User: The target is an anti-anti-sigma factor from Burkholderiales.

Target sequence: MLILPATITSREARDTQRMLSSALQQEAKAPGEAEVTVDASGLQRFDSAALAVLLECQRLAKAWGKGFVVRHAPSKLSDLARLYGVDTLLMPVAEPAPERVA

Starting nanobody, numbered sequentially along the chain: QVQLVESGGGVVQTGDSLMLSCTVSGHISNNYRLGWFRQTPRKQREFVAAILWSRDITIYGNSVKGRFTVSRDNAKNMVYLRMNSLKPEDTAVYFCAVARVVSVRQVPPEDYFYWGQGTQVTVSS

Folding the sequences together gives this model.
Amino acid sequence: MLILPATITSREARDTQRMLSSALQQEAKAPGEAEVTVDASGLQRFDSAALAVLLECQRLAKAWGKGFVVRHAPSKLSDLARLYGVDTLLMPVAEPAPERVA
Amino acid sequence: QVQLVESGGGVVQTGDSLMLSCTVSGHISNNYRLGWFRQTPRKQREFVAAILWSRDITIYGNSVKGRFTVSRDNAKNMVYLRMNSLKPEDTAVYFCAVARVVSVRQVPPEDYFYWGQGTQVTVSS
Repeated sequence: MLILPATITSREARDTQRMLSSALQQEAKAPGEAEVTVDASGLQRFDSAALAVLLECQRLAKAWGKGFVVRHAPSKLSDLARLYGVDTLLMPVAEPAPERVA
Repeated sequence: QVQLVESGGGVVQTGDSLMLSCTVSGHISNNYRLGWFRQTPRKQREFVAAILWSRDITIYGNSVKGRFTVSRDNAKNMVYLRMNSLKPEDTAVYFCAVARVVSVRQVPPEDYFYWGQGTQVTVSS
């Protein structure tokens, strides 16, 4: 499991992406997991650079044959991802609409 | 910025227990991990234990697993290393260090960016 830091703006993005890519490579070498999970619950300050970092992580995970999912994203991050059209790629488990069944 | 000061080192006998403390000055982010390393002359630093500041996740080196316990006190900004069943092989300078948490796995020493000055632990036979 990867863990996002509290702040990812354009100022932090390069270093953050470098650290996450290194940790992701270690996750990809680990046996038994088909999917790399990123815990975003600690993220507090960010701009669109946070999406760029996460998209690069998703690209690397795919290159290593792993699934990729961001969990516990702040609503503002989810909204930003939807605005840029990448929410289903980064956060593929959206809360489903209630199914009308008995 | 943070500064780290280790304390509690000393000379003890084989089988004794000792508790090291690491006092952290400055703001501790919930994104930090605090690690304990040790070094003997002519050897590279050895990972001992680490704790994620915002989580109850601890990681131990194989040579200390079951004997050492890392813990923290957020109110005092302190991390502790309780060392039980000490052996002469545990004689070393012990360092407290900080890295960012980007995963739940142990990271190499190169990812630690703040280091303390170290405290000497000597275990007599």

Reply: All structures and binding outcomes here come from computational prediction, and none from experiment.

User: What happens if the binder has tyrosine in place of Arg55 in CDR2 and valine in place of Ser103 in CDR3?

Reply: The starting design, our reference, has no reliable pose, so neither original residue has a known partner. The mutant is inferior by the score. Its placement is also uncertain, leaving no contacts to explain why.

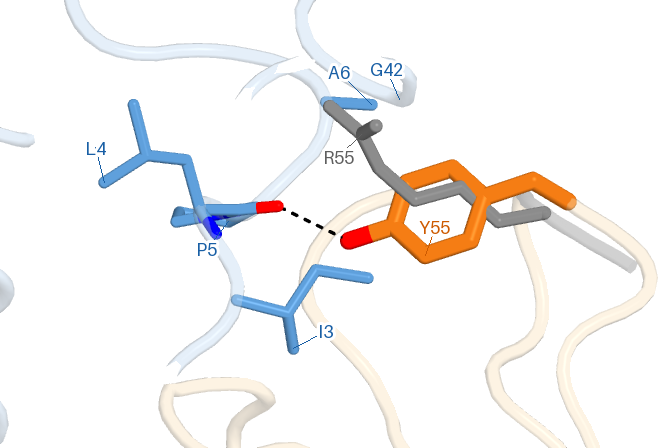
Tyrosine in place of Arg55 near target Ile3, Pro5 and Gly42, with the old side chain overlaid in gray, the new one orange and target residues blue. Each close-up shows one of several predicted models, with close polar atoms joined by dashes; some don't hold up in repeat predictions, and the text doesn't count them.

User: What about isoleucine in place of Asn31 in CDR1, with phenylalanine in place of Arg55?

Reply: This is a poorer predicted binder. Trading two polar side chains for hydrophobic ones does not settle the nanobody onto the target.

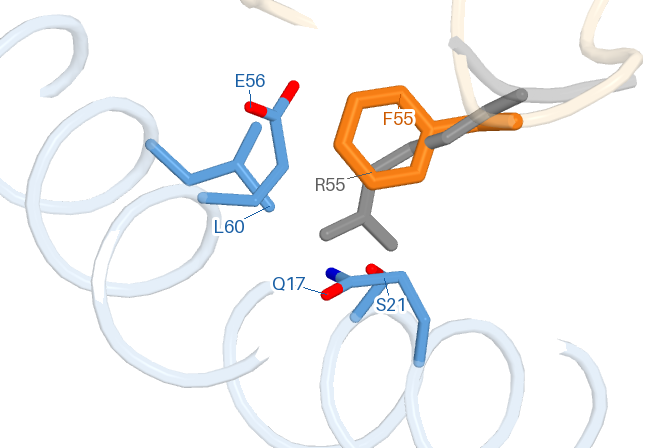
Phenylalanine in place of Arg55, with target Gln17, Ser21, Glu56 and Leu60.

User: And aspartate in place of Asn31, with serine in place of Arg105 in CDR3?

Reply: The pair is predicted to be tolerated, with about the same outcome. Lowering the net charge leaves the pose unresolved, and the reference stays.

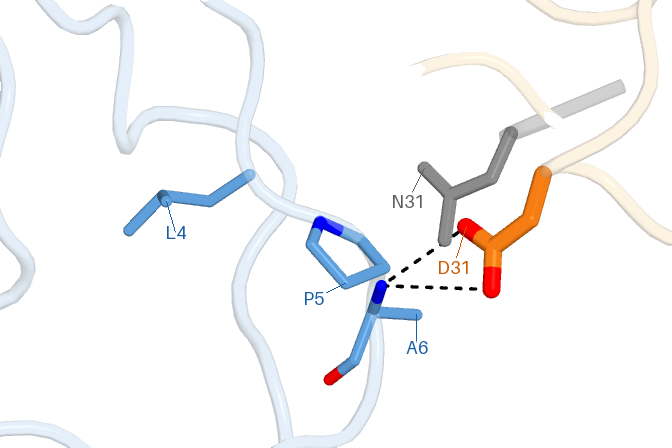
Aspartate in place of Asn31, near target Leu4, Pro5 and Ala6.

User: Suppose we take arginine in place of Leu52 in CDR2 and methionine in place of Ser103.

Reply: That is predicted to be damaging. Without a dependable pose, the cause is unclear.

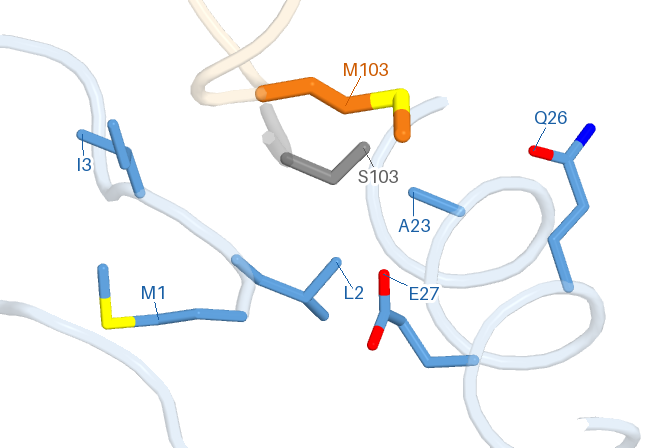
Methionine in place of Ser103, near target Met1, Leu2 and Ala23.

User: How does CDR3 fare with tyrosine in place of Arg105 and alanine in place of Pro108?

Reply: By the score, the mutant is inferior. Removing proline may loosen the loop, but there is no trustworthy interface to check that against.

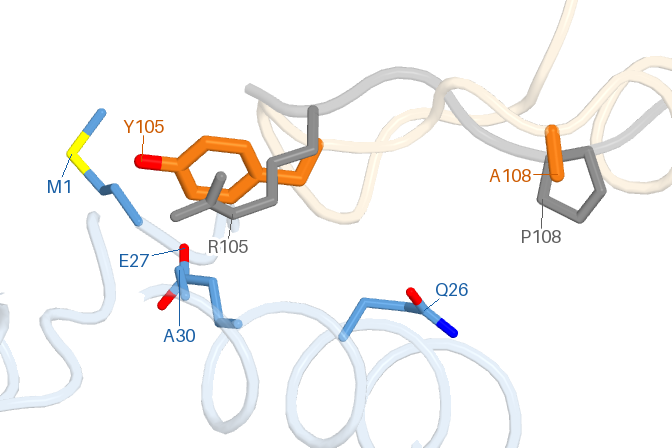
Tyrosine in place of Arg105 and alanine in place of Pro108, with target Met1, Gln26 and Glu27.

User: What about phenylalanine in place of Leu52 and serine in place of Arg55?

Reply: This is a far better predicted binder and becomes the reference. A defined pose appears, with Phe52 resting against target Ile3 and Ser55 just brushing target Ile3 and Ser41. The ring plausibly covers the hydrophobic isoleucine while the small serine avoids crowding, though their contributions cannot be separated.

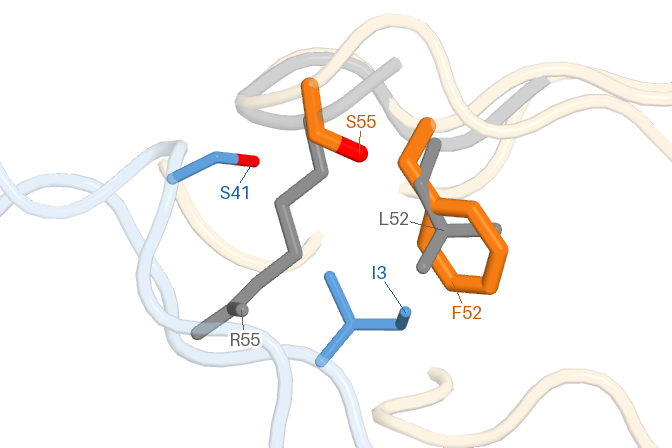
Phenylalanine in place of Leu52 and serine in place of Arg55, with target Ile3 and Ser41.

User: From there, what of isoleucine in place of Leu34 in CDR1 and threonine in place of Val104 in CDR3?

Reply: Leu34 has no lasting contact with the target. Val104 lies against target Met1 and Ile3 and forms a backbone-to-backbone hydrogen bond with Met1. The pair is predicted to be advantageous, and both mutations carry forward.

Thr104 keeps those contacts and adds a hydrogen bond to the Met1 backbone. Threonine has valine's shape but offers a hydroxyl, which probably suits this exposed chain end. Ile34 stays off the interface, though it could contribute indirectly.

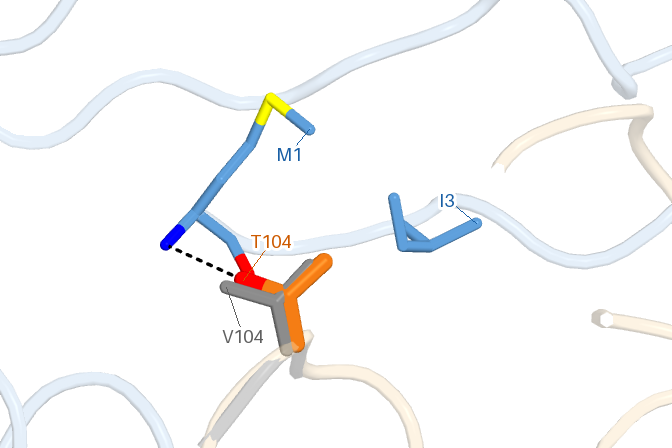
Threonine in place of Val104, beside target Met1 and Ile3.

User: Now consider lysine in place of Asn30 in CDR1 and leucine in place of Ser54 in CDR2.

Reply: Asn30 contacts target Pro5 and Thr7, hydrogen bonding to the Thr7 backbone. Ser54 bonds to the backbone of target Leu4 and sits against Pro5 and Ala6. The mutant is far inferior by the score. Its pose becomes uncertain, perhaps because two backbone attachments are disturbed at once.

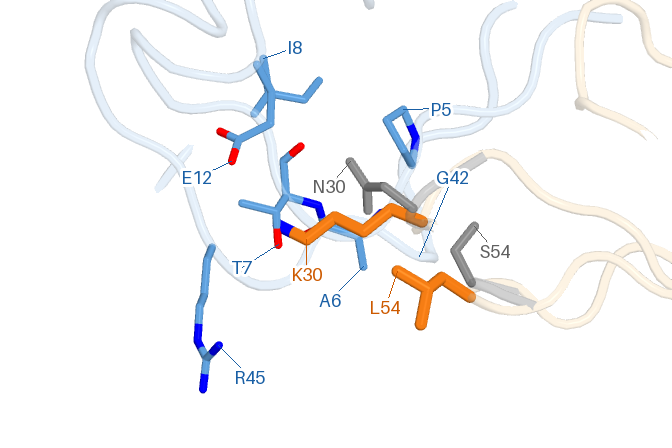
Lysine in place of Asn30 and leucine in place of Ser54, with target Pro5, Ala6 and Thr7.

User: What about proline in place of Arg100 and threonine in place of Val102, both in CDR3?

Reply: Arg100 forms a salt bridge with target Asp15 and leans on Met19. Val102 pairs its backbone with target Ile3 and nestles against Met19 and Leu20. The prediction is for a much poorer binder, and no reliable pose survives. Proline cannot make the salt bridge, and threonine brings a hydroxyl to a hydrophobic patch, so either could be responsible.

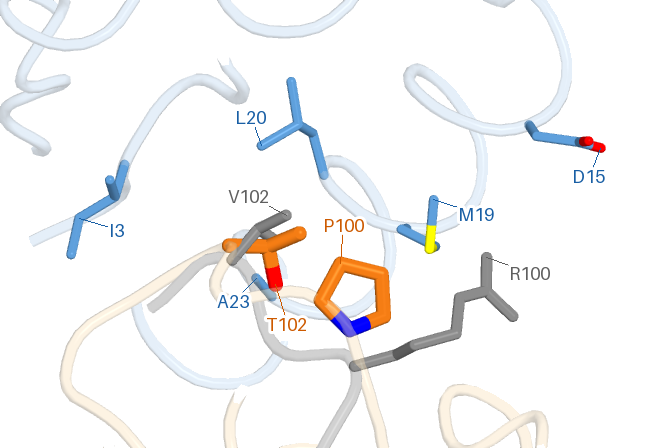
Proline in place of Arg100 and threonine in place of Val102, with target Asp15, Met19 and Leu20.

User: And tryptophan in place of Phe52, with threonine in place of Arg105?

Reply: Phe52 covers target Ile3, and Arg105 lies along target Gln26. Together the mutations are predicted to be severely damaging. Trp52 still meets Ile3, while Thr105 only grazes target Glu27. New contacts from binder Asn30 to target Ala6 and binder Ser103 to target Leu2 do not compensate. Threonine may be too short to reach Gln26, or the larger ring may fit less well.

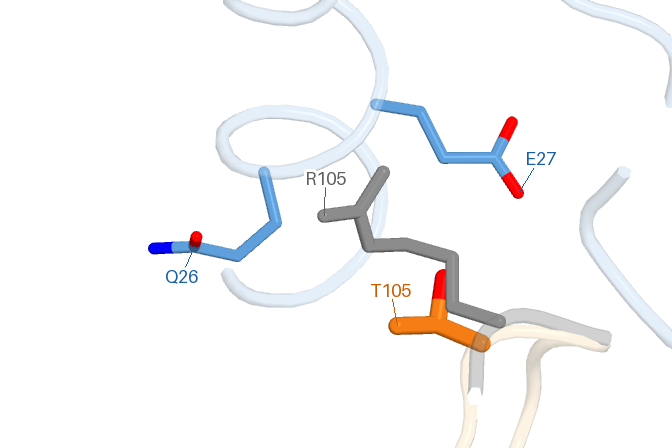
Threonine in place of Arg105, near target Gln26 and Glu27.

User: What does phenylalanine in place of Asn30 do alongside threonine in place of Phe52?

Reply: These positions hold target Pro5 and Thr7, and target Ile3, respectively. The result is a far poorer predicted binder, with no settled pose. Phenylalanine lacks asparagine's hydrogen-bonding amide, and threonine offers Ile3 little hydrophobic surface, so both sites probably suffer.

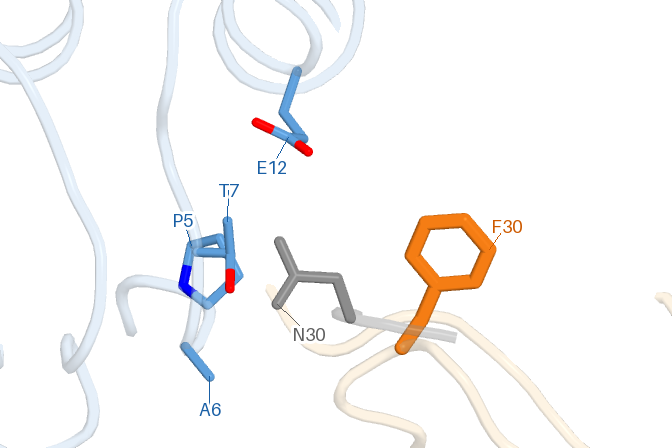
Phenylalanine in place of Asn30, near target Pro5, Ala6 and Thr7.

User: At the same positions, how about proline in place of Asn30 and arginine in place of Phe52?

Reply: The same Pro5, Thr7 and Ile3 contacts are involved. By the score, this is greatly inferior. Pro30 makes no stable contact, Arg52 scarcely reaches Ile3, and the nanobody shifts. Binder Asn31, Ser54 and Ile57 let go of target Met19, Ala6 and Ile3, respectively. New hydrogen bonds, from binder Ser103 to target Met1 and binder Asp111 to target Ser22, seem a poor exchange for that packing.

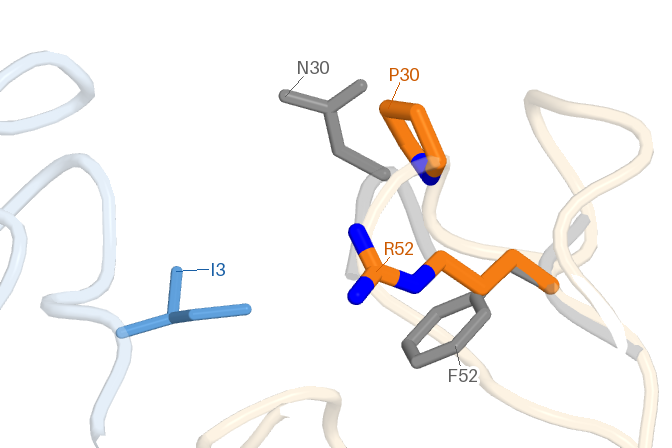
Proline in place of Asn30 and arginine in place of Phe52, with target Ile3.

User: What about tyrosine in place of Arg100 and valine in place of Ser103?

Reply: Arg100 engages target Asp15 and Met19, while Ser103 lightly touches target Met1, Leu2 and Ala23. The mutations are predicted to be highly damaging, and the pose is no longer clear. Tyrosine cannot supply the charge Asp15 pairs with, and branched valine may crowd the target.

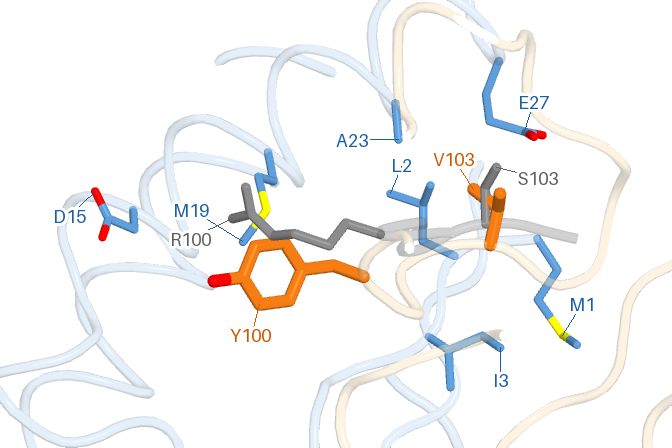
Tyrosine in place of Arg100 and valine in place of Ser103, with target Leu2, Asp15, Met19 and Ala23.

User: And methionine in place of Arg100, with leucine in place of Arg105?

Reply: These arginines meet target Asp15 and Met19, and target Gln26, respectively. The mutant is a much poorer predicted binder, without a dependable pose. The replacements keep a hydrocarbon surface but lose the charged tips, suggesting that packing alone is insufficient at one or both sites.

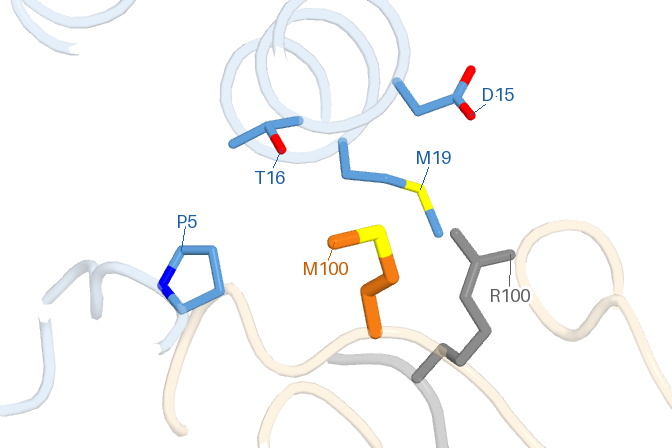
Methionine in place of Arg100, near target Asp15 and Met19.

User: How does CDR2 fare with leucine in place of Phe52 and valine in place of Ile57?

Reply: Both current residues press on target Ile3, and Ile57 also contacts target Met1 and Asp39. This mutant scores as far inferior, and its placement is uncertain. Both replacements are hydrophobic but smaller, so they probably leave Ile3 poorly covered.

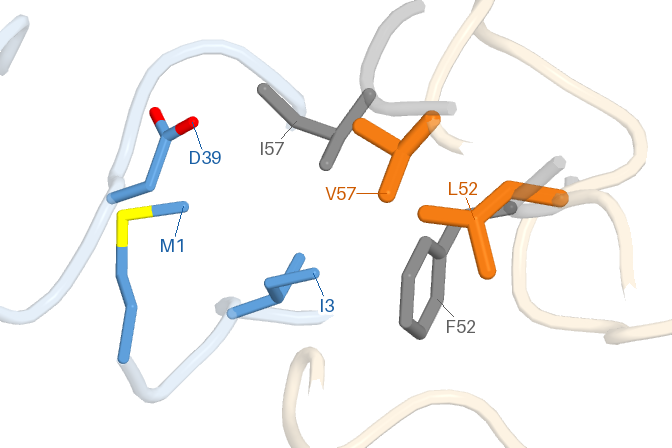
Leucine in place of Phe52 and valine in place of Ile57, with target Met1, Ile3 and Asp39.

User: Suppose we use tryptophan in place of Ser54 and leucine in place of Ser55.

Reply: Ser54 bonds to target Leu4 and contacts Pro5 and Ala6, while Ser55 skims target Ile3, Ser41 and Gly42. The pair is predicted to be damaging. Trp54 keeps the Leu4 bond and spreads over Ile3, Pro5, Ala6 and Gly42, and Leu55 also meets Gly42.

Binder Asn30 trades target Pro5 for Ala6, binder Ser103 gains target Leu2, and binder Asn31 loses target Met19. Two large neighbours may push CDR1 out of position, but the contacts give no clear explanation.

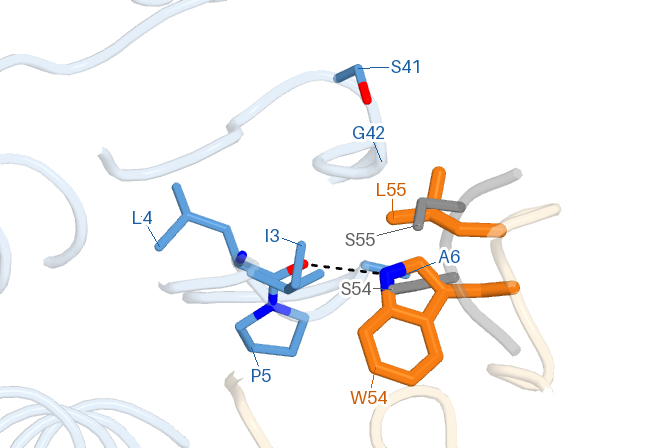
Tryptophan in place of Ser54 and leucine in place of Ser55, with target Ile3, Pro5, Ala6 and Gly42.

User: What about tyrosine in place of Ser54, with aspartate in place of Phe113 in CDR3?

Reply: Ser54 has those same Leu4, Pro5 and Ala6 contacts, and Phe113 has no persistent target partner. The mutant is superior by the score and becomes the reference.

Tyr54 rests on Ala6 without the Leu4 bond, and Asp113 remains off the interface. Binder Asn30 gains a backbone-to-backbone bond with Ala6, binder Ser103 settles against target Leu2, and binder Arg100 leaves target Met19. The loops may fit the target's N-terminal stretch more closely, but similar gains accompany the Trp54 mutant, so the explanation is incomplete and neither mutation can take sole credit.

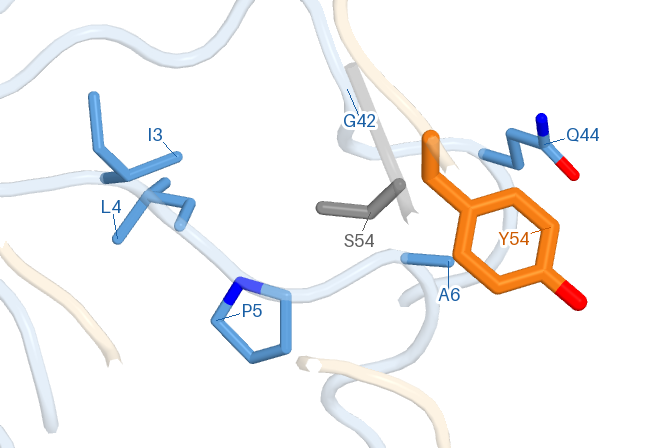
Tyrosine in place of Ser54, near target Pro5, Ala6 and Gly42.

User: From there, what of isoleucine in place of Thr104 and glycine in place of Arg105?

Reply: Thr104 bonds twice to the backbone of target Met1 and contacts Met1 and Ile3. Arg105 now hydrogen bonds to target Gln26 and lies against Gln26 and Glu27. The pair is predicted to be very damaging.

Ile104 keeps the packing but neither hydrogen bond, and Gly105 has no lasting contact. The Asn30 backbone pairing with Ala6 and the Ser103 contact with Leu2 also disappear. Hydrophobic contact apparently cannot substitute for these polar attachments.

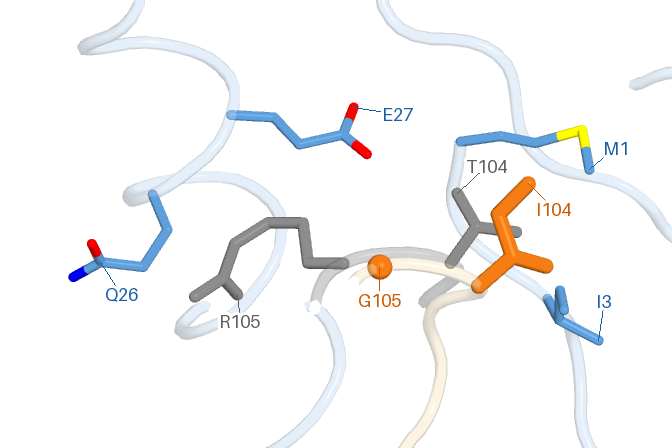
Isoleucine in place of Thr104 and glycine in place of Arg105, with target Met1, Ile3, Gln26 and Glu27.

User: And valine in place of Asn30, with tyrosine in place of Val102?

Reply: Asn30 contacts target Pro5, Ala6 and Thr7, bonding to the backbones of the latter two. Val102 pairs with target Ile3 and touches Met19 and Leu20. This is a far poorer predicted binder.

Tyr102 keeps valine's contacts and adds Pro5, but Val30 disengages and binder Asn31 loses Met19. The missing hydrogen bonds at position 30 are a likely cause, although the bulky tyrosine could also displace CDR1.

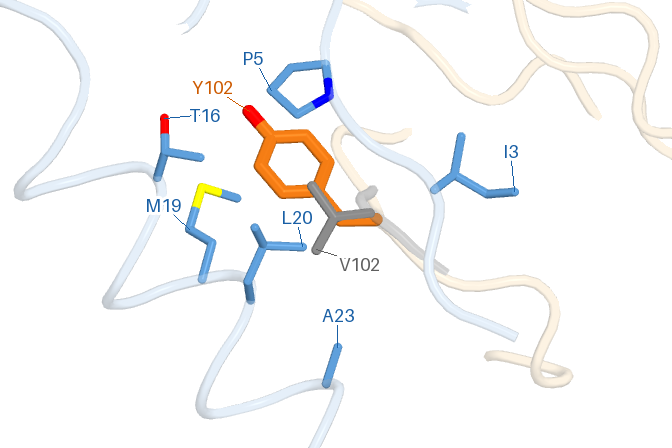
Tyrosine in place of Val102, among target Ile3, Pro5, Met19 and Leu20.

User: Which design is best overall, and what does this target want?

Reply: The best carries Ile34, Phe52, Tyr54, Ser55, Thr104 and Asp113. It is a far better predicted binder than the starting design, with a confidently modelled interface.

Its sequence is: QVQLVESGGGVVQTGDSLMLSCTVSGHISNNYRIGWFRQTPRKQREFVAAIFWYSDITIYGNSVKGRFTVSRDNAKNMVYLRMNSLKPEDTAVYFCAVARVVSTRQVPPEDYDYWGQGTQVTVSS

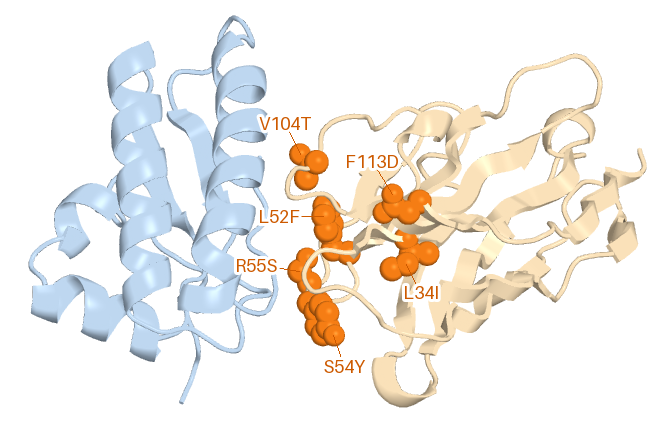
The final complex, with the target pale blue, the binder pale orange and side chains that differ from the start as orange spheres.

The predictions favor gripping the target's N-terminal stretch, Met1 to Thr7, by both backbone and side chains. Hydrogen bonds come from binder Asn30 to target Ala6 and Thr7, the Val102 backbone to target Ile3, and Thr104 to target Met1. Those positions appear to suit a small amide, a compact hydrophobic residue and a branched hydroxyl side chain, respectively.

Binder Phe52 and Ile57 provide hydrophobic cover for target Ile3, and Tyr54 rests on target Ala6 beside a small Ser55. On the target's helix, binder Asn31 and Val102 meet Met19, while long, charged Arg105 reaches Gln26 and Glu27. Arg100, which pairs with target Asp15 in an earlier reference, also looks worth keeping.

Since every mutation is paired with another, these preferences remain inferences. The predictions argue against replacing Asn30 or either of those arginines, shrinking or charging the side chains around target Ile3, enlarging binder positions 54 and 55 together, and giving up backbone hydrogen bonds for hydrophobic bulk.